This notebook follows a nanobody (VHH) against the nitroreductase family deazaflavin-dependent oxidoreductase from *Fodinicola feengrottensis*.

Target sequence: MTSARTTARSRVDPFKGAPLVLVHHVGAKSGKERIAPLAYDIDGDNVIIIASKGGTPENPAWFHNLVANPDTKIELGPDVIEVTAEPLTEGEERARLYQQMADKMPNFHEYQKNTDRLIPVVVLHRK

Starting nanobody, the first best design so far: QVQLVESGGGLVQAGGSLRLSCAASGFTDGILAAWWYRQAPGKEREWVAAILLEQILTWYADSVKGRFTISRDNAKNTVYLQMNSLKPEDTAVYYCNVLLQVGPVGPEDYWGQGTQVTVSA

Structure prediction before any mutation:
């Protein structure tokens, strides 16, 4: 019997090395641990994720959960990495990282156009 | 138990269209990501399209860009592959692969049984 999680990690790569990370987050109200599979980028040693939710008017639940409980872990390929989440909701660094990721995945340009909220960037700092 | 059923395959002439469906049942939380793969006789399975639902990102193999569209019904646990401008080279068994949140443990991936698409010249 093949483990579903092991199989998922080996098959979440749409480009055989594409940037999918499994982000653990704890429900701010429920206390329950969840996992969100997200596209990511790299900036130095940091992992970058974007709270776009396709340009809808509200930030995703995982974003709020990471704000409430920023110390968590991520799965990047076979690795489990302890991280601290730093939300960037405004400012030049948010803009720089958002642009960097949108240049690689142009859907993010359109998503920012589709909403009045400034879409947050979350920097995941390795511990 | 989680089940995936692909449907929508069949025989079509070159230039035609088909819409594949991948319906998931037996779970409570929802589809997190989905992929379509295809496998022609005597060839290795190849990736065709992907959708990541939280950020709503889509990706396509170069051979299908502009012709195929992956999508999802927000109200249903169903993923679609709209295939337009079909070519004989698109003939294959098409498989869906989905990442599901089944319970508190975390996401698991599942494969459908496949649906045949045959494109005649």

Every structure and every binding outcome below was computed from a modelled interface, and none was measured. Residues are numbered sequentially along each chain as shown.

Trial 1. The E54Y form of the binder was predicted to grip the target about as tightly as the best design so far, which stayed unchanged. Position 54 is in CDR2. E54 had packed against the target's L38 and W62 and hydrogen-bonded to W62. Y54 lay on A36, P37 and L38 instead, without the W62 contacts. The tyrosine's larger nonpolar surface may have made up for the lost hydrogen bond.

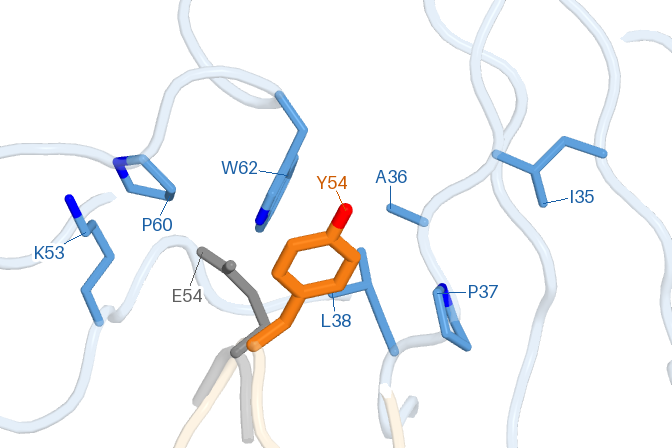
E54Y in close-up, with the old side chain gray, the new one orange and target residues, including P37, L38 and W62, blue. Throughout, dashed lines are the polar contacts of just the one model drawn; only those that persist from model to model count as bonds in the text.

Trial 2. Variant Q55F, I56V, P107V had a lower predicted affinity for the target than the best design so far, and was not carried forward. In CDR2, the Q55 side chain had hydrogen-bonded to the backbone of the target's A39 and I50, while I56 had packed on G54 and Y111. F55 and V56 made only marginal contacts. In CDR3, V107 kept the packing on I35 and added a backbone hydrogen bond to R5. The binder also shifted on the target. Phenylalanine's side chain cannot hydrogen-bond as glutamine's does, a likely part of the loss, though the three substitutions were not separated.

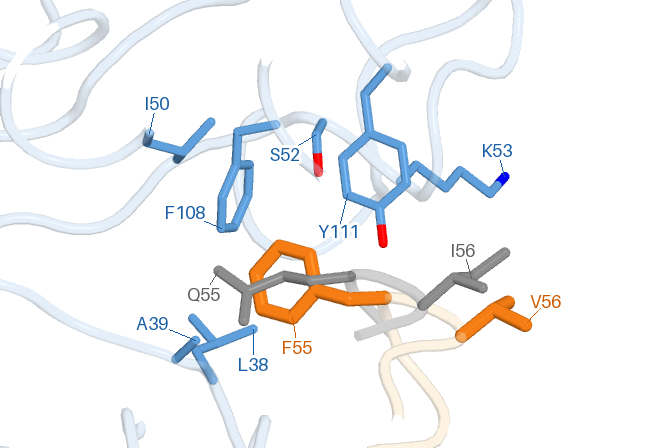
Q55F and I56V in close-up, near the target's L38, A39, I50, F108 and Y111.

Trial 3. After L32F, L57E, G106E, the predicted affinity for the target was far lower than that of the best design so far, which was kept. L32 (CDR1) had packed on the target's P37, L57 (CDR2) on N107 and F108, and G106 (CDR3) had lightly touched R5 and I35. The variant's modelled placement was too uncertain for its new contacts to be read. A charged glutamate in place of L57 probably suits the aromatic face of F108 poorly, but the trial cannot say which substitution did the damage.

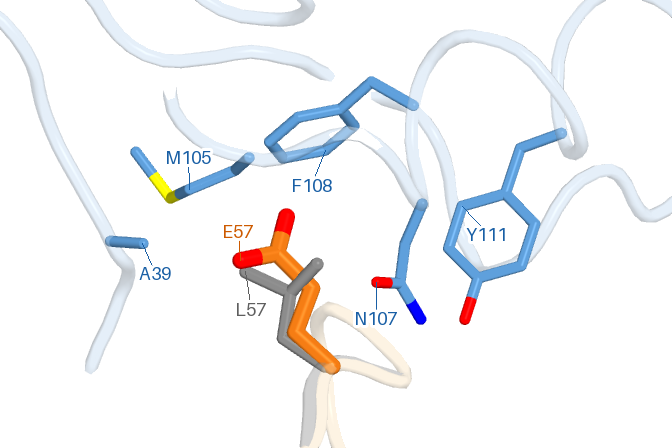
L57E laid onto the earlier design's pose, near the target's N107, F108 and Y111.

Trial 4. The N97D form of the binder was predicted to grip the target about as tightly as the best design so far, which stayed in place. N97, in CDR3, had only a slight contact with the target's R11. An acid might be expected to attract that arginine, yet D97 held no lasting contact. Elsewhere W111 gained packing on T2 and A4, while W47 lost P14 and I56 lost its packing on Y111. A position with so little contact probably had little to lose.

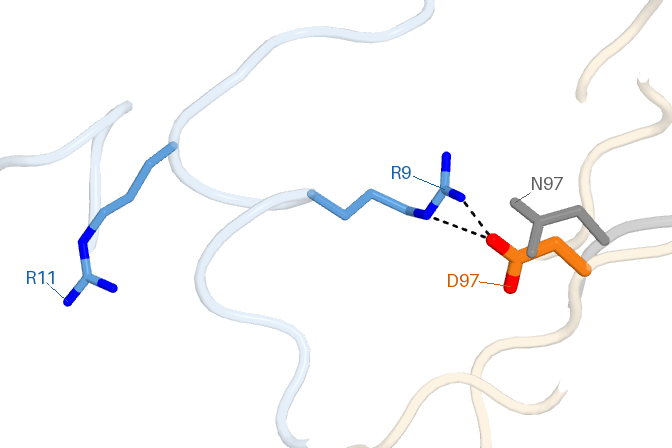
N97D in close-up, near the target's R9 and R11.

Trial 5. Variant Q101V had a predicted target affinity similar to that of the best design so far, and the earlier design was retained. Q101, in CDR3, had brushed the target's I35; V101 did not hold even that contact. Packing was also lost by W35 on P14, L52 on P37 and Q55 on F108. The near-unchanged outcome suggests that the side chain at 101 contributed little, though these contacts do not explain why the other losses cost nothing.

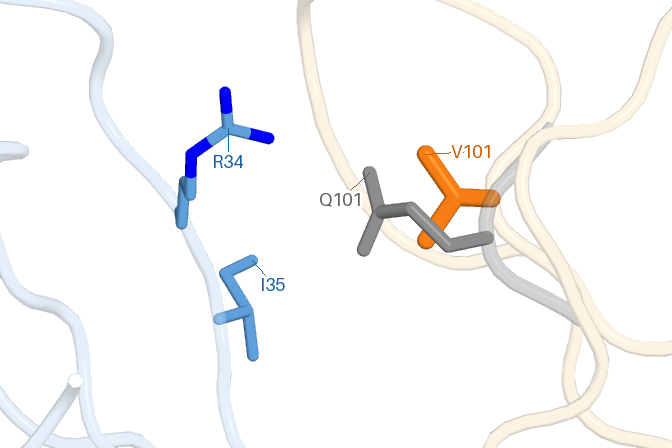
Q101V in close-up, near the target's R34 and I35.

Trial 6. After W35L, the predicted affinity for the target was about the same, and the best design so far did not change. W35, in CDR1, had packed on the target's R11 and P14. The smaller L35 only grazed P14. E54 also lost its hydrogen bond to W62, and Q55 its packing on F108. The contacts alone would suggest a weaker design, so they leave this result unexplained.

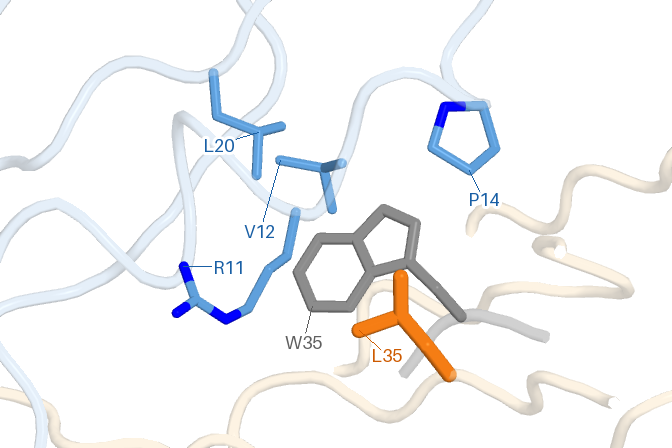
W35L in close-up, near the target's R11, V12, P14 and L20.

Trial 7. The P107L form of the binder was predicted to grip the target about as tightly as the best design so far, which was kept. P107, in CDR3, had packed on I35, a strand residue of the target. L107 covered I35 and L22 as well. W47 gained K16 and V105 gained E33, while Q55 lost F108. Both side chains are nonpolar, which probably explains why this greasy patch accepted either.

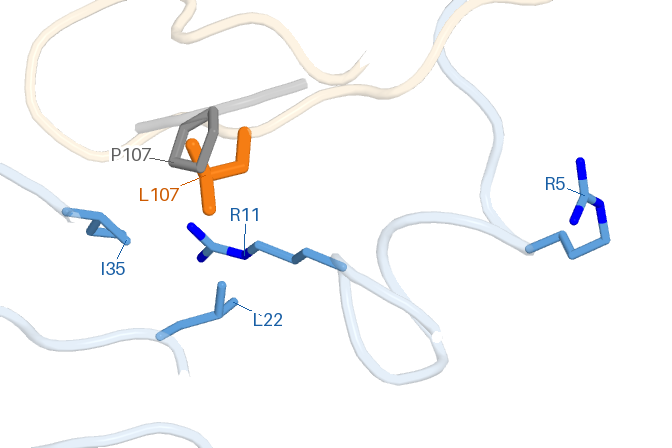
P107L in close-up, near the target's R5, R11, L22 and I35.

Trial 8. Variant L52G had a predicted target affinity similar to that of the best design so far, and was not carried forward. L52, in CDR2, had packed on the target's L20, P37, L38 and A39. Glycine has no side chain to do this, and G52 made no lasting contact. The binder shifted, with W47 moving from P14 to K16 and G17, while W35 lost P14 and Q55 lost F108. The new W47 packing may have offset part of the loss.

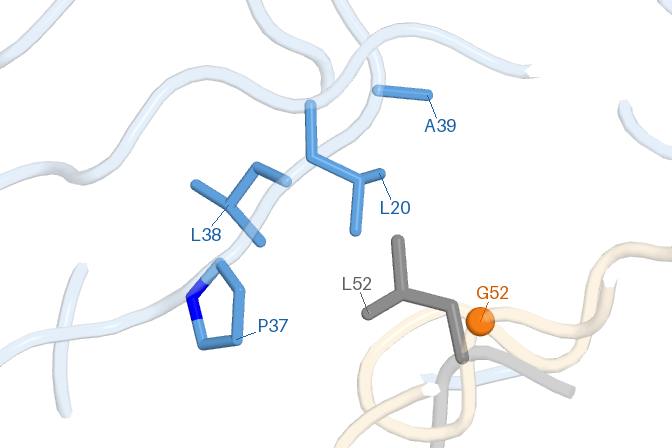
L52G in close-up, near the target's L20, P37, L38 and A39.

Trial 9. After V105A, the predicted affinity for the target was about the same, and the best design so far stood. V105, in CDR3, had lightly touched the target's R5 and I35; A105 lightly touched R5 and R9. W47 exchanged P14 for K16, W35 lost R11 and Q55 lost F108. Trimming a side chain that was hardly engaged probably removed little.

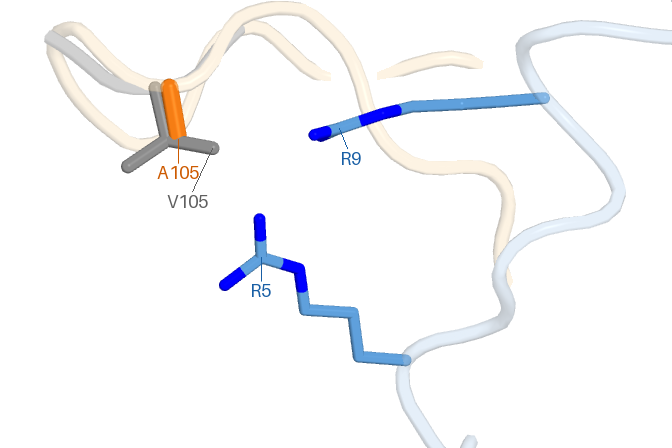
V105A in close-up, near the target's R5 and R9.

Trial 10. The E54Y, I56R, Q101L form of the binder was predicted to grip the target more tightly than the best design so far, and replaced it. Y54 now packed on the target's L38, K53 and W62 and kept a hydrogen bond to W62. I56 had packed on G54 and Y111; the R56 side chain still packed on G54 and added a hydrogen bond to its backbone, while the residue's own backbone bonded to N107 and Y111. L101 held no lasting contact. Q55 gained a hydrogen bond to the backbone of S52. The added polar contacts may have helped. E54Y alone had been about neutral, but I56R and Q101L were not tested singly.

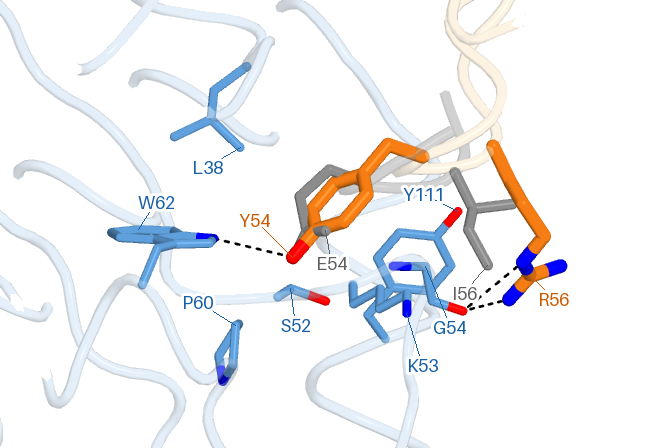
E54Y and I56R in close-up, near the target's L38, K53, G54, W62 and Y111.

Trial 11. Variant G106T had a higher predicted affinity for the target than the best design so far, and became the new best. Position 106 is in CDR3, and both G106 and T106 only skimmed the target's I35. The visible change was next door, where V105 gained packing on E33, R34 and I35. Threonine is bulkier than glycine and may have favored a loop shape that brought V105 in.

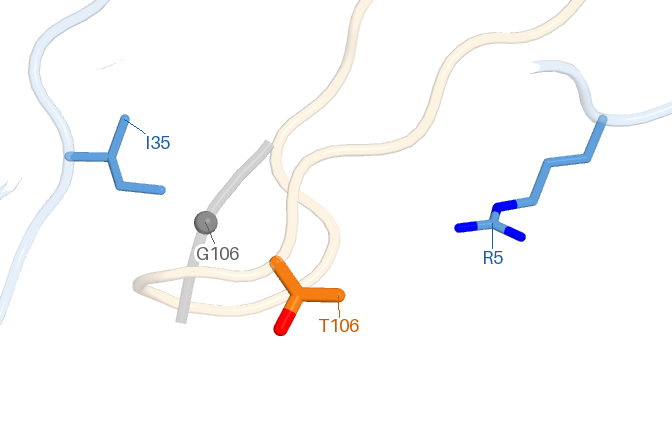
G106T in close-up, near the target's R5 and I35.

Trial 12. After Q55L, the predicted affinity for the target was lower, and the best design so far was kept. The Q55 side chain, in CDR2, had hydrogen-bonded to the backbone of the target's A39, I50 and S52. L55 kept the packing on L38 and the backbone hydrogen bond to Y111, but lost those three side-chain bonds. Y54 also lost its contacts with K53 and W62. Leucine's side chain cannot hydrogen-bond, which probably accounts for much of the drop.

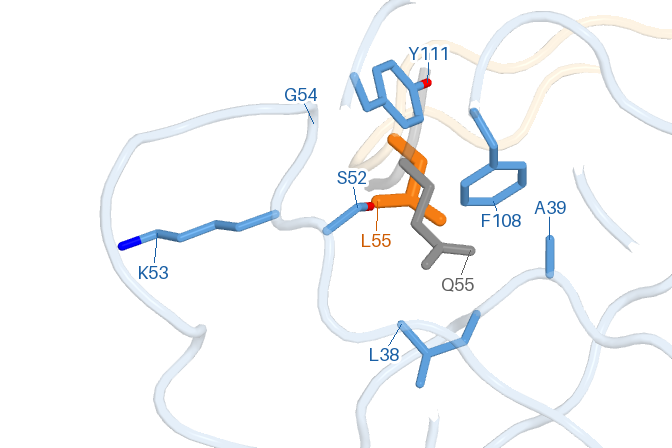
Q55L in close-up, near the target's L38, A39, S52, F108 and Y111.

Trial 13. The A50V, W59Y, D109T form of the binder was predicted to grip the target far less tightly than the best design so far, which remained in place. In CDR2, position 50 barely met the target's A18 before or after. W59 had packed on A18, P19, A39 and M105, whereas Y59 only brushed K104, P106 and N107. In CDR3, D109 had formed a salt bridge with R11; T109 instead packed on A4 and bonded backbone to backbone with T2. The binder shifted. Threonine carries no charge to pair with arginine, a plausible contributor, but the substitutions' effects cannot be separated.

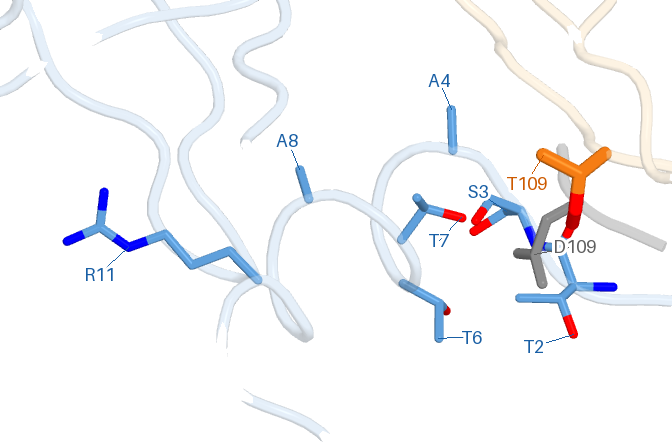
D109T in close-up, near the target's T2, A4, T6 and R11.

Trial 14. Variant A34D had a higher predicted affinity for the target than the best design so far, and took its place. Position 34 is in CDR1, and neither A34 nor D34 held a lasting contact with the target. The one recorded gain was L99, in CDR3, packing on L22. Any benefit is therefore probably indirect, and the contacts do not show how it arose.

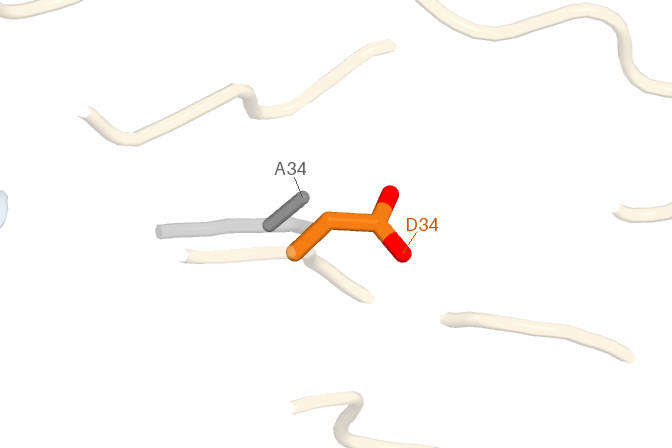
A34D in close-up, with no target residue near enough to be drawn.

Trial 15. After Y110R, the predicted affinity for the target was about the same, and the best design so far was retained. Y110, in CDR3, had packed on S3 near the start of the target chain. R110 held no lasting contact. One contact with a small loop residue was probably worth little.

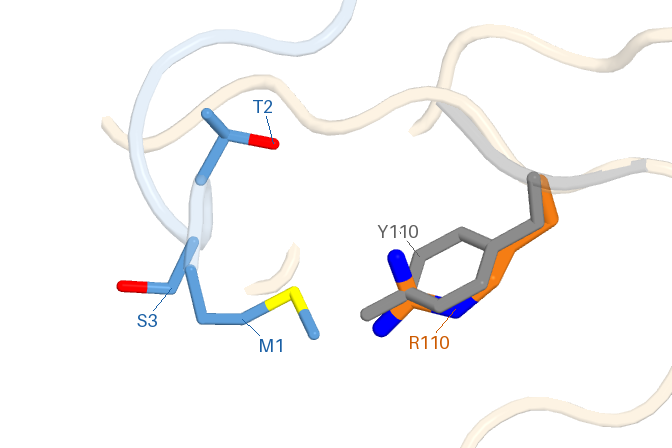
Y110R in close-up, near the target's M1, T2 and S3.

Trial 16. The L99I, L101F, D109S form of the binder was predicted to grip the target far less tightly than the best design so far, which was kept. All three positions are in CDR3. L99 had packed on the target's L22, while I99 only touched P37. F101 found no lasting contact. D109 had hydrogen-bonded to T6 and packed on R9; S109 stayed at T6 but lost R9. The binder shifted, and Y54, Q55 and R56 lost hydrogen bonds to W62, S52 and G54. Losing the acid's charge near R9 may have contributed, but no single substitution can be blamed.

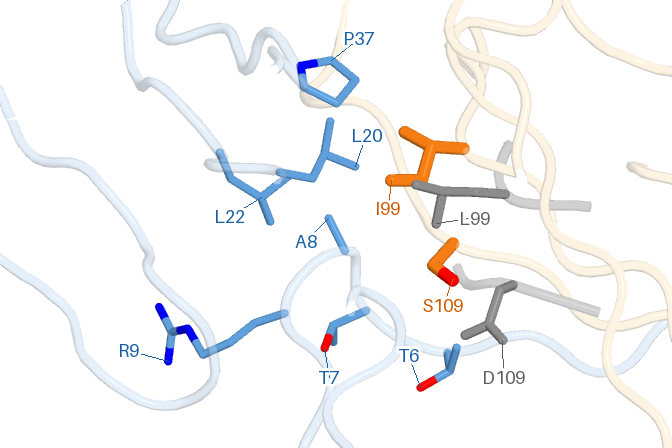
D109S and L99I in close-up, near the target's T6, R9, L22 and P37.

The overall best was the design from trial 14, carrying A34D, E54Y, I56R, Q101L and G106T. Its predicted affinity was far higher than the starting nanobody's.

Final sequence: QVQLVESGGGLVQAGGSLRLSCAASGFTDGILADWWYRQAPGKEREWVAAILLYQRLTWYADSVKGRFTISRDNAKNTVYLQMNSLKPEDTAVYYCNVLLLVGPVTPEDYWGQGTQVTVSA

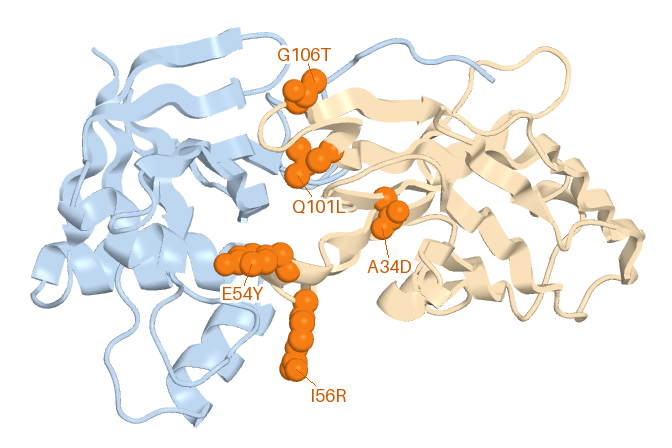
The whole final complex, target pale blue and binder pale orange, with the side chains that differ from the start as orange spheres.

For this target, the predictions favor a CDR2 that combines nonpolar packing with hydrogen bonds. The clearest case is position 55, which wants a polar side chain such as glutamine to reach the backbone of A39, I50 and S52: leucine alone lowered the predicted affinity, and phenylalanine appeared in a weaker combination. Tyrosine at 54, against L38, K53 and W62, and arginine at 56, beside G54, are favored together, with the caveat that they arrived alongside Q101L.

In CDR3, threonine at 106 is favored, with valine at 105 against E33, R34 and I35. Position 107 needs a nonpolar side chain over I35, and proline or leucine served about equally. An acid at 109, near R9 and R11, looks worth keeping, since both variants without it fell far behind, though each carried other substitutions. The same doubt applies to keeping leucine at 57 and 99 and tryptophan at 59. Aspartate at 34 is favored without a contact to explain it.

The things to avoid are a nonpolar side chain at 55 and, more tentatively, glutamate at 57 or 106 and the loss of the acid at 109. Contact alone is an imperfect guide: in the starting design, L52G and W35L gave up packing at little predicted cost.